Engineer: What is the target?

Analyst: It is ClpS, the ATP-dependent Clp protease adapter, from an unclassified Kocuria. All structures and changes in binding discussed here are computed, not measured.

Engineer: The target sequence is MVSQSAQNLPVASESAAETSPESAPSSDVGLLERPTEDTPWRVIVWNDPVNLMSYVTYVFRAHFHYSESKARSLMMAVHQDGKAVVFTGGREEAERHTSAMHGYGLWATFDKDGG

The starting design, a 94-residue minibinder, is SPLSPEQRERLARRAVELLLRRVEREGSPEDREAGRRLRGFFELTKEFVRQVSEEEIRQLYGAKVARQFPDPRFARLFLEIFDRILAELEREAQ

This is the structural model for those sequences.
């Protein structure tokens, strides 16, 4: 798990969609390729034409405390690519961030990083 | 922008407050719930409001009201209230 600031980097791998933690693999498989419990969760913000580009940039700065340049890069990915991974980290953090994005009126989901 | 950041915040606050007075008088229970969410949205976005143009504020809040309020009259009413308050504040700002 990266530091609090480093988990915001977009180069982190895109997660797998393991949506149910209780169905996550246990240690049964010997965990040679796992640390699957260590695979980060990601928060994805999806494009929503209702939201101004300047507003989305503001939310990323206000909530995540990202620099202007990082916030604008993420916003452009939302607009150009339809989505951006805006946070990676533990499940509880990802869930809290997703709820915060909903409070700001952004369309957001979280899922397991891995592809 | 002809308004100061403080005046832009006051513009948004007053527009929300006046809309919500009408919602309390004329709205359904669902409209009143949307009103509570709109008040929370203002509190989350006060700093953004101070940083952007009046037109951007109008677009953000107008779209929010249009999406959140089941009765579509409130979106039209919001914009009318917003434009009236803006005109008042522009006269004050010179």
């Amino acid at each position: 798990m990266v530091s609090q600031s480093a988990q915001n980097l977009p180069v982190a791998s895109e997660s797998a969609a393991e949506t149910s933690p209780e169905s996550a693999p246990s240690s049964d498989v010997g965990l040679l390729e796992r640390p699957t419990e260590d695979t980060p969760w990601r928060v994805i913000v999806w494009n929503d034409p209702v939201n101004l580009m300047s507003y989305v940039t503001y939310v990323f700065r206000a909530h995540f405390h990202y620099s202007e340049s990082k916030a604008r890069s993420l916003m452009m990915a939302v607009h150009q690519d339809g989505k951006a991974v805006v946070f990676t980290g533990g499940r509880e953090e990802a869930e809290r961030h997703t709820s915060a994005m909903h409070g700001y009126g952004l369309w957001a989901t979280f899922d397991k990083d891995g592809g | 922008s002809p308004l100061s950041p403080e005046q832009r915040e006051r513009l948004a606050r007053r527009a929300v407050e006046l809309l919500l007075r009408r919602v309390e008088r004329e709205g359904s229970p669902e409209d009143r719930e949307a009103g509570r969410r709109l008040r929370g949205f203002f509190e989350l976005t006060k700093e953004f409001v101070r940083q952007v143009s009046e037109e951007e504020i109008r677009q953000l809040y107008g779209a929010k009201v249009a999406r959140q309020f089941p009765d579509p009259r409130f979106a039209r009413l919001f914009l009318e209230i917003f434009d009236r308050i803006l005109a008042e504040l522009e006269r004050e700002a010179q």

Where does it sit?

Analyst: On a patch that includes the target's helical S54, Y55, Y58, G103 and Y104 and its loop residues D48, V50 and L52. The binder's second helix meets the tyrosines through F41, L44, T45, E47 and F48. Its third contributes E56, Q59, L60 and R67.

Engineer: What does Q59E/L60M do to binding?

Analyst: Binding is predicted to become much weaker. Originally, binder Q59 rests against target L52, and L60 against target Y55. With both replaced, no reliable bound arrangement emerges. A new charge beside a leucine may be unwelcome, but the two substitutions can't be separated here.

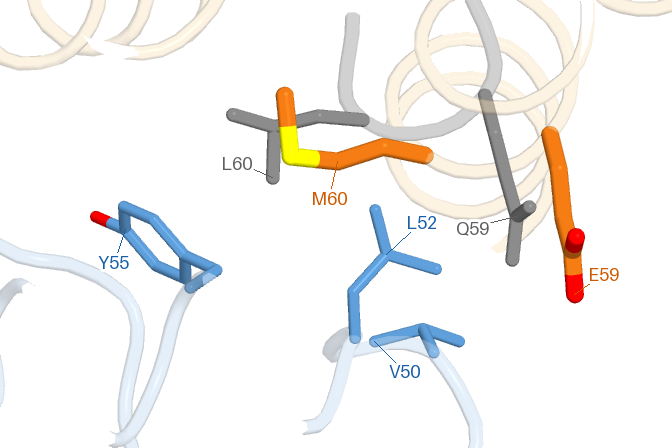
Q59E/L60M near target V50, L52 and Y55, with old side chains gray, new ones orange and target residues blue. These views use one predicted model apiece and draw its polar contacts as dashes; the text follows the consensus of the predictions, so the two can differ.

Engineer: Is Q59N better, worse or a tie?

Analyst: Worse, by prediction. Asparagine keeps the amide but is a carbon shorter, and it has no lasting contact with the target. Glutamine's length probably lets it reach target L52.

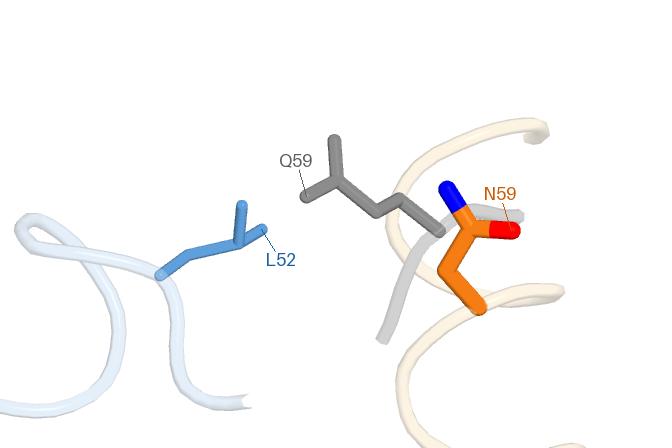
Q59N beside target L52.

Engineer: What's the effect of F41L/L60M?

Analyst: Negative, as modelled. Binder F41 touches target Y55 and Y104, whereas leucine reaches only Y104. M60 still meets target Y55, and binder K64 gains a hydrogen bond to target N51. Losing the aromatic ring could matter, but so could the methionine. The starting design remains the current lead.

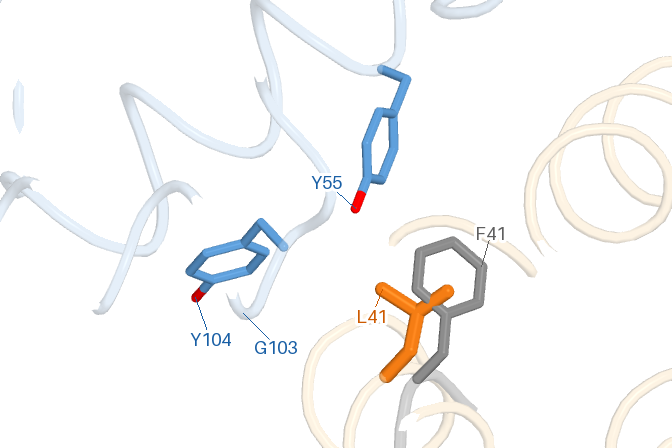
F41L with target Y55, G103 and Y104.

Engineer: What follows from F41W?

Analyst: Predicted binding becomes stronger. Tryptophan keeps phenylalanine's contacts with target Y55 and Y104, and adds hydrogen bonds to Y55 and the backbone of Y104. Binder A63 also settles against target V50. Those additions plausibly help in this setting, and the candidate becomes the current lead.

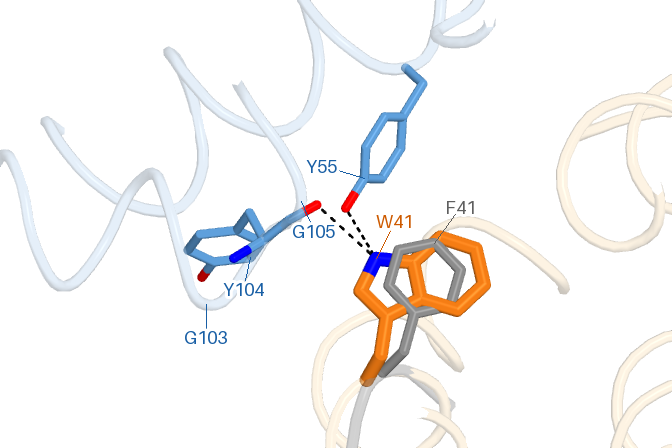
F41W with target Y55, G103, Y104 and G105, the old binder superimposed on the new pose.

Engineer: How would you tag E92Q?

Analyst: Worse, in the prediction. This position lies in the binder's fourth helix, and neither side chain stays in touch with the target. The substitution removes a negative charge, but the contacts don't explain the decline.

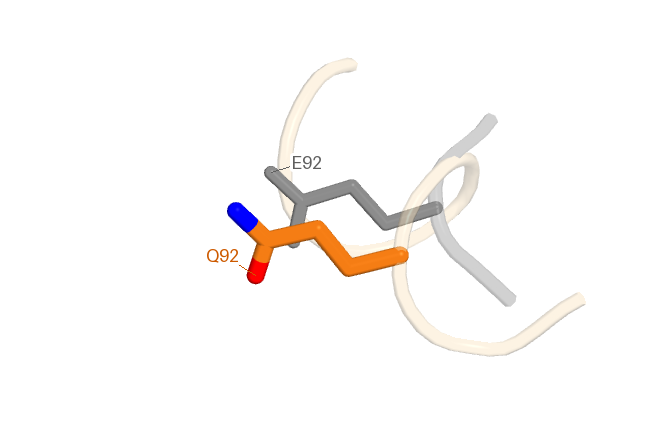
E92Q, with no target residue close enough to draw.

Engineer: And the effect of F48V?

Analyst: Strongly negative, as computed. Binder F48 lies against target S54, Y55 and Y58, and with valine the model finds no convincing placement for the binder. A small, branched side chain probably cannot cover the surface that the ring spans.

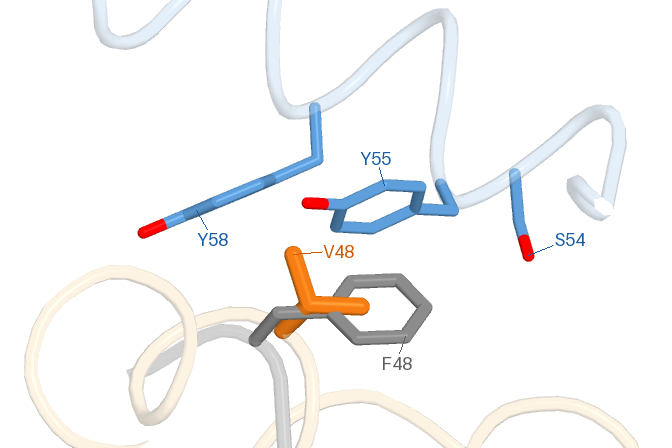
F48V with target S54, Y55 and Y58, the variant superimposed on the earlier pose.

Engineer: What consequence does Q51L have?

Analyst: Binding is expected to weaken greatly. Binder Q51, in the second helix, only grazes target Y58, and leucine makes no stable contact. Binder E56 also loses its hydrogen bond to target S54. The contact changes look small for so large a drop, so the cause is uncertain.

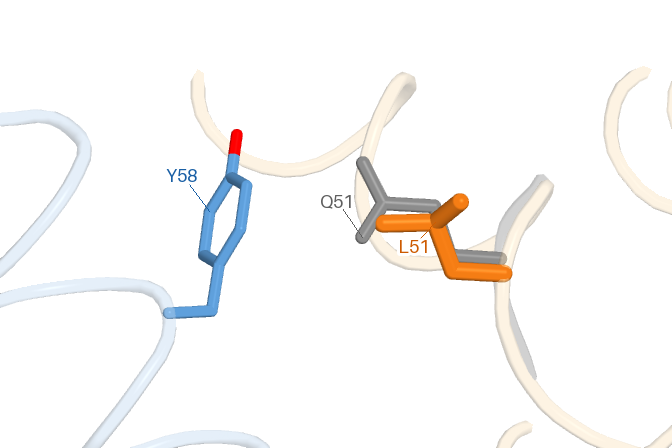
Q51L beside target Y58.

Engineer: Better, worse or tie for E56D/K64F?

Analyst: It is predicted to be better. The shorter aspartate at binder position 56 stays against target L52 but gives up the hydrogen bond to S54. Binder K64 only brushes target Y104 and G105, and F64 has no persistent contact. Nothing there accounts for the gain, and neither substitution can take the credit alone. Both join W41 in the current lead.

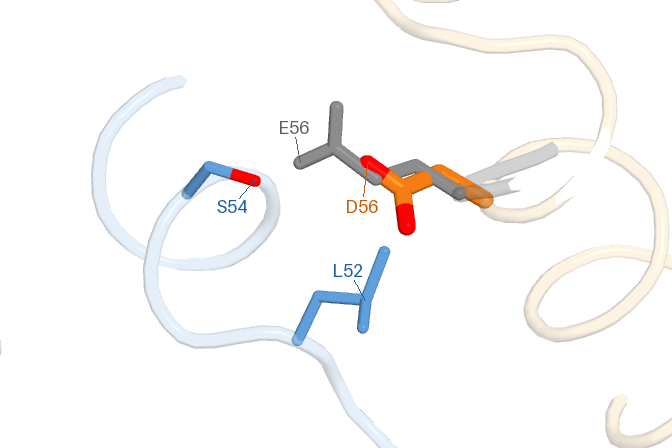
E56D with target L52 and S54.

Engineer: What's the effect of W41F?

Analyst: Strongly positive, in the model. Restoring phenylalanine sacrifices tryptophan's hydrogen bonds and its contact with target Y55, leaving the ring against Y104. Meanwhile, binder F64 now rests on target G105. Tryptophan is favored alongside E56 and K64, but phenylalanine alongside D56 and F64, so the preference appears to depend on context. Perhaps the smaller ring lets F64 settle. This candidate becomes the current lead.

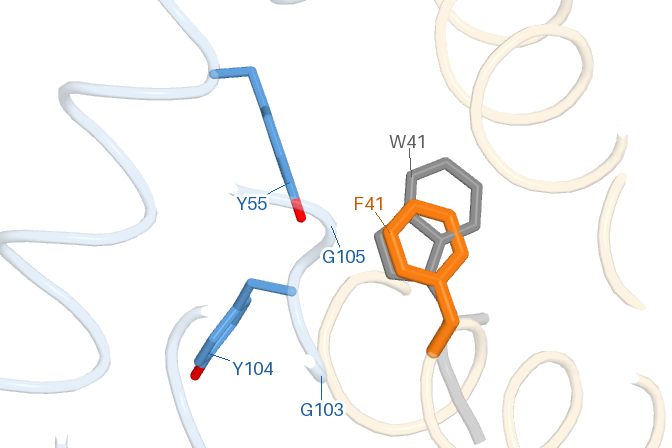
W41F with target Y55, G103, Y104 and G105.

Engineer: What does R67K do to binding?

Analyst: Predicted binding is essentially unchanged. Lysine preserves arginine's salt bridge with target D48, and trades contact with V50 for a hydrogen bond to the backbone of G105. Either positive side chain seems acceptable, and the current lead keeps R67.

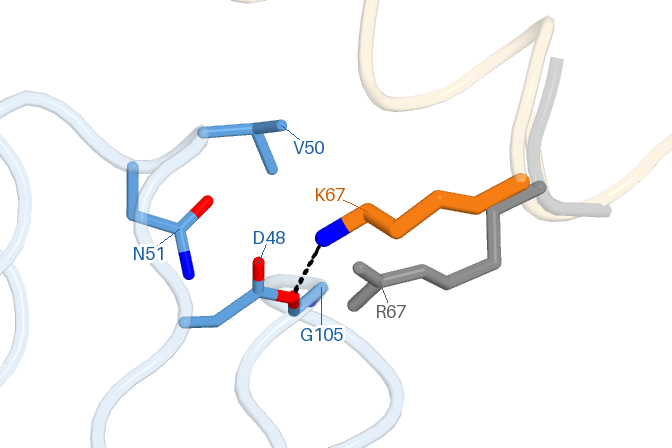
R67K with target D48, V50, N51 and G105.

Engineer: Which tag does L44Y get?

Analyst: Far worse, by prediction. Binder L44 nestles against target G103 and Y104 while its backbone hydrogen-bonds to Y58. Tyrosine keeps the packing partners but loses that bond. Its bulk may push the helix out of position.

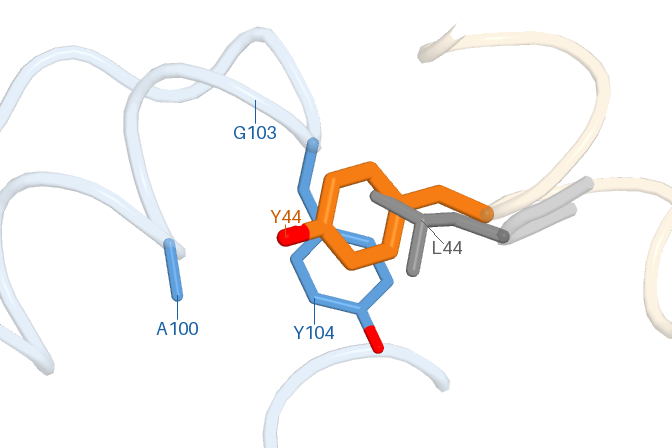
L44Y with target A100, G103 and Y104.

Engineer: L60Q?

Analyst: Neutral, as modelled. Like leucine, glutamine lies against target Y55, and its amide adds hydrogen bonds to target N51 and the backbone of L52. However, binder F48 loses contact with target S54. That loss, or the cost of taking an amide out of water, may cancel the new bonds. L60 stays.

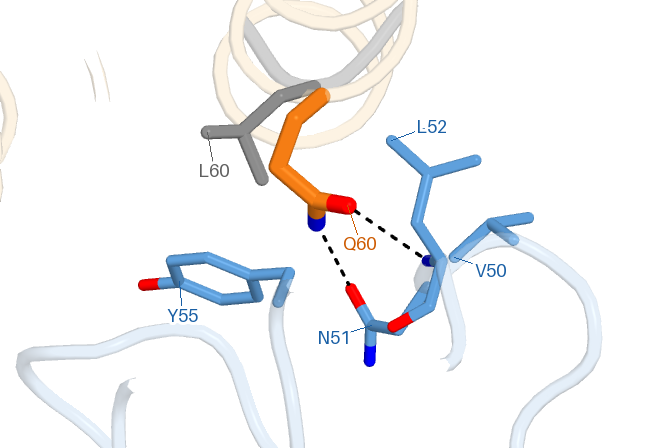
L60Q with target V50, N51, L52 and Y55.

Engineer: What happens to binding with L44I?

Analyst: It is predicted to become much weaker. Isoleucine retains the backbone bond to target Y58 and the contact with Y104, but no longer touches G103. It is leucine's size yet branches closer to the backbone. Taken with the tyrosine result, this suggests that the position demands a particular shape.

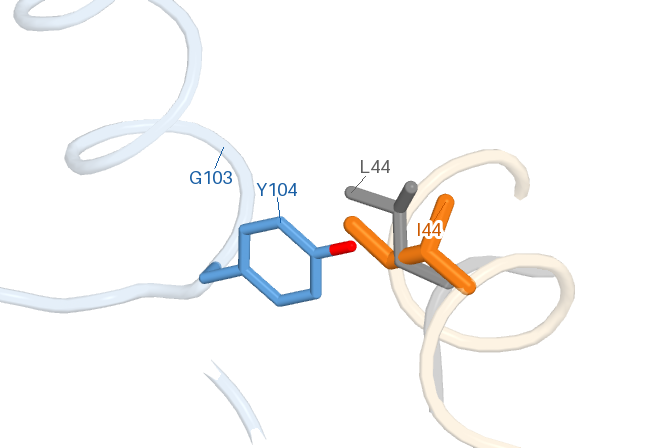
L44I with target G103 and Y104.

Engineer: Is F48H better, worse or a tie?

Analyst: Far worse, as computed. Histidine still meets target Y55 and Y58 but loses S54. Being smaller and more polar than phenylalanine, it probably makes a poorer partner for these tyrosines. As with valine, the result points to a need for a large nonpolar surface.

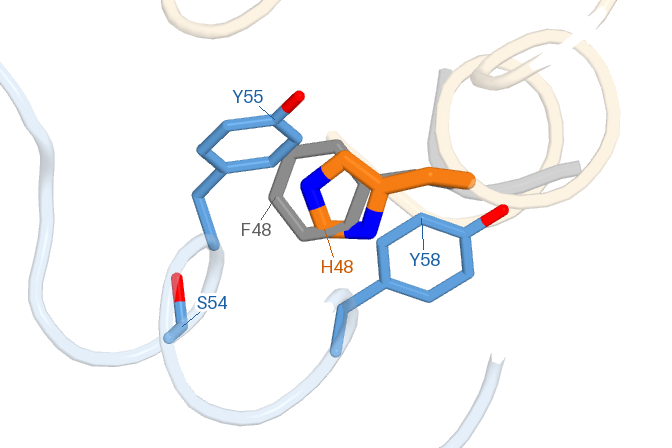
F48H with target S54, Y55 and Y58.

Engineer: What's the effect of L60D?

Analyst: The predicted effect is strongly negative, although aspartate keeps the contact with target Y55 and adds L52. Since neutral glutamine is tolerated, polarity alone is unlikely to be the problem. More likely it is the cost of burying a short, charged side chain against those residues.

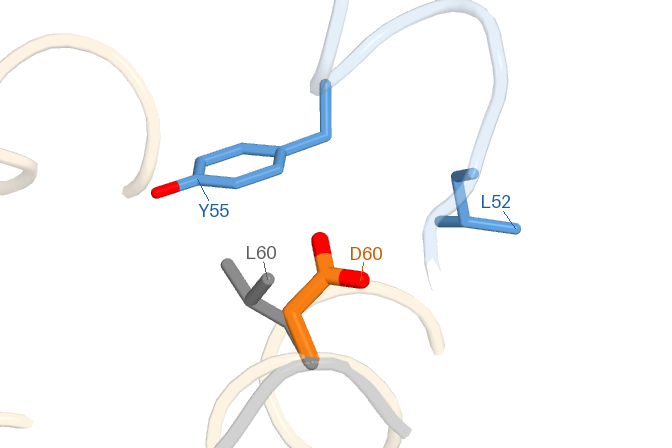
L60D with target L52 and Y55.

Engineer: What consequence does D56G/L60N have?

Analyst: Binding is expected to be much weaker. In the current lead, D56 touches target L52 and L60 touches target Y55, but this candidate has no dependable pose. Glycine removes a side chain and can loosen a helix, while asparagine is polar without glutamine's reach. Either or both could be responsible.

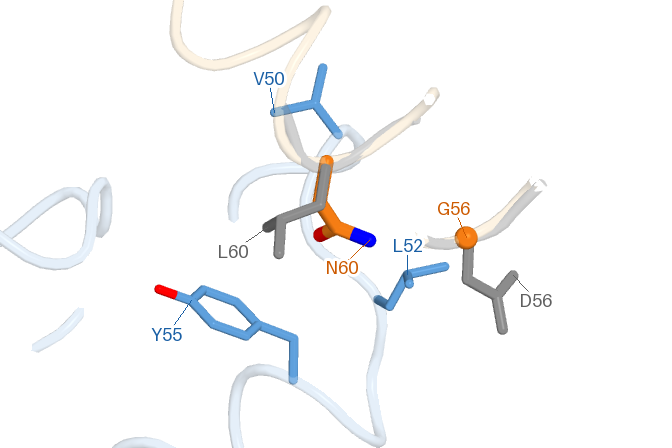
D56G/L60N with target V50, L52 and Y55, the variant superimposed on the earlier pose.

Engineer: How would you tag L60Q/R67Q?

Analyst: A predicted tie. Q60 again meets target Y55 and hydrogen-bonds to N51 and the L52 backbone, while binder F48 again loses target S54. Q67 gives up the salt bridge and the V50 contact, only skimming target D48 and G105. Since L60Q alone also ties, the salt bridge looks dispensable, at least with Q60 present. Neither substitution is kept.

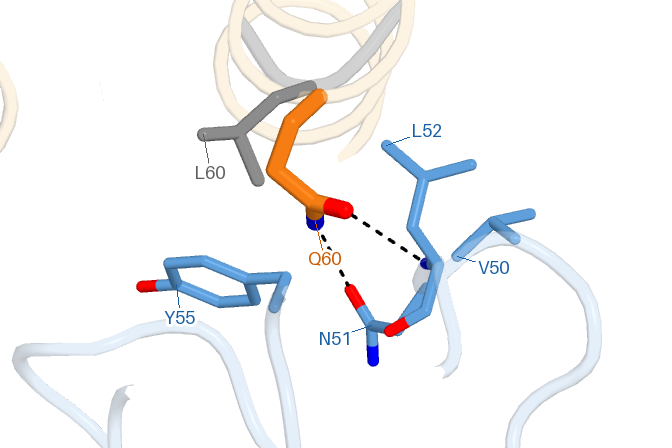
L60Q with target V50, N51, L52 and Y55.

Engineer: Which design is best overall?

Analyst: The starting design with E56D/K64F, position 41 having returned to phenylalanine. It has a confidently modelled interface and is predicted to bind far better than the start.

Its sequence is SPLSPEQRERLARRAVELLLRRVEREGSPEDREAGRRLRGFFELTKEFVRQVSEEDIRQLYGAFVARQFPDPRFARLFLEIFDRILAELEREAQ

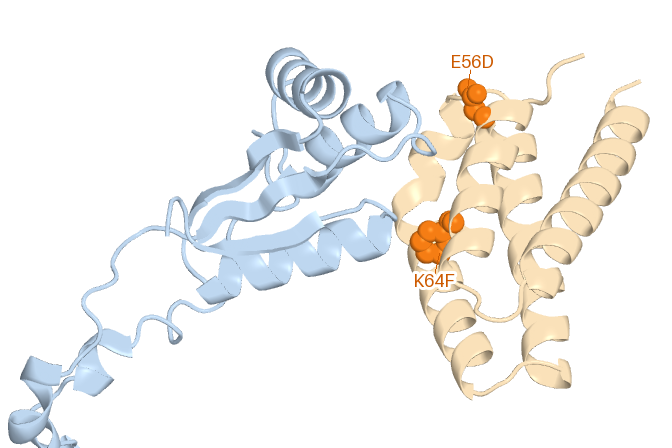
The final complex, with the target pale blue, the binder pale orange and side chains that differ from the start as orange spheres.

Engineer: So what does this target want from a binder?

Analyst: The predictions favor well-fitted nonpolar side chains on its tyrosines. From the binder's second helix, that means F48 across target S54, Y55 and Y58, L44 against G103 and Y104, and an aromatic residue at 41 beside Y104. Phenylalanine is preferred there once D56 and F64 are present. Binder T45 adds contact with target Y55.

From the third helix, they favor Q59 reaching target L52, and leucine or glutamine at 60 against Y55. D56 and F64, which meet target L52 and G105, are supported only as a pair. Binder position 67, near target D48, accepts arginine or lysine, and also glutamine alongside Q60.

They disfavor a smaller or more polar residue at binder position 48, a bulkier or differently branched one at 44, a shorter amide at 59 and aspartate at 60. They also favor leaving binder Q51 and E92 alone, despite little or no contact with the target. Extra hydrogen bonds do not guarantee better predicted binding, so each substitution needs judging alongside its neighbors.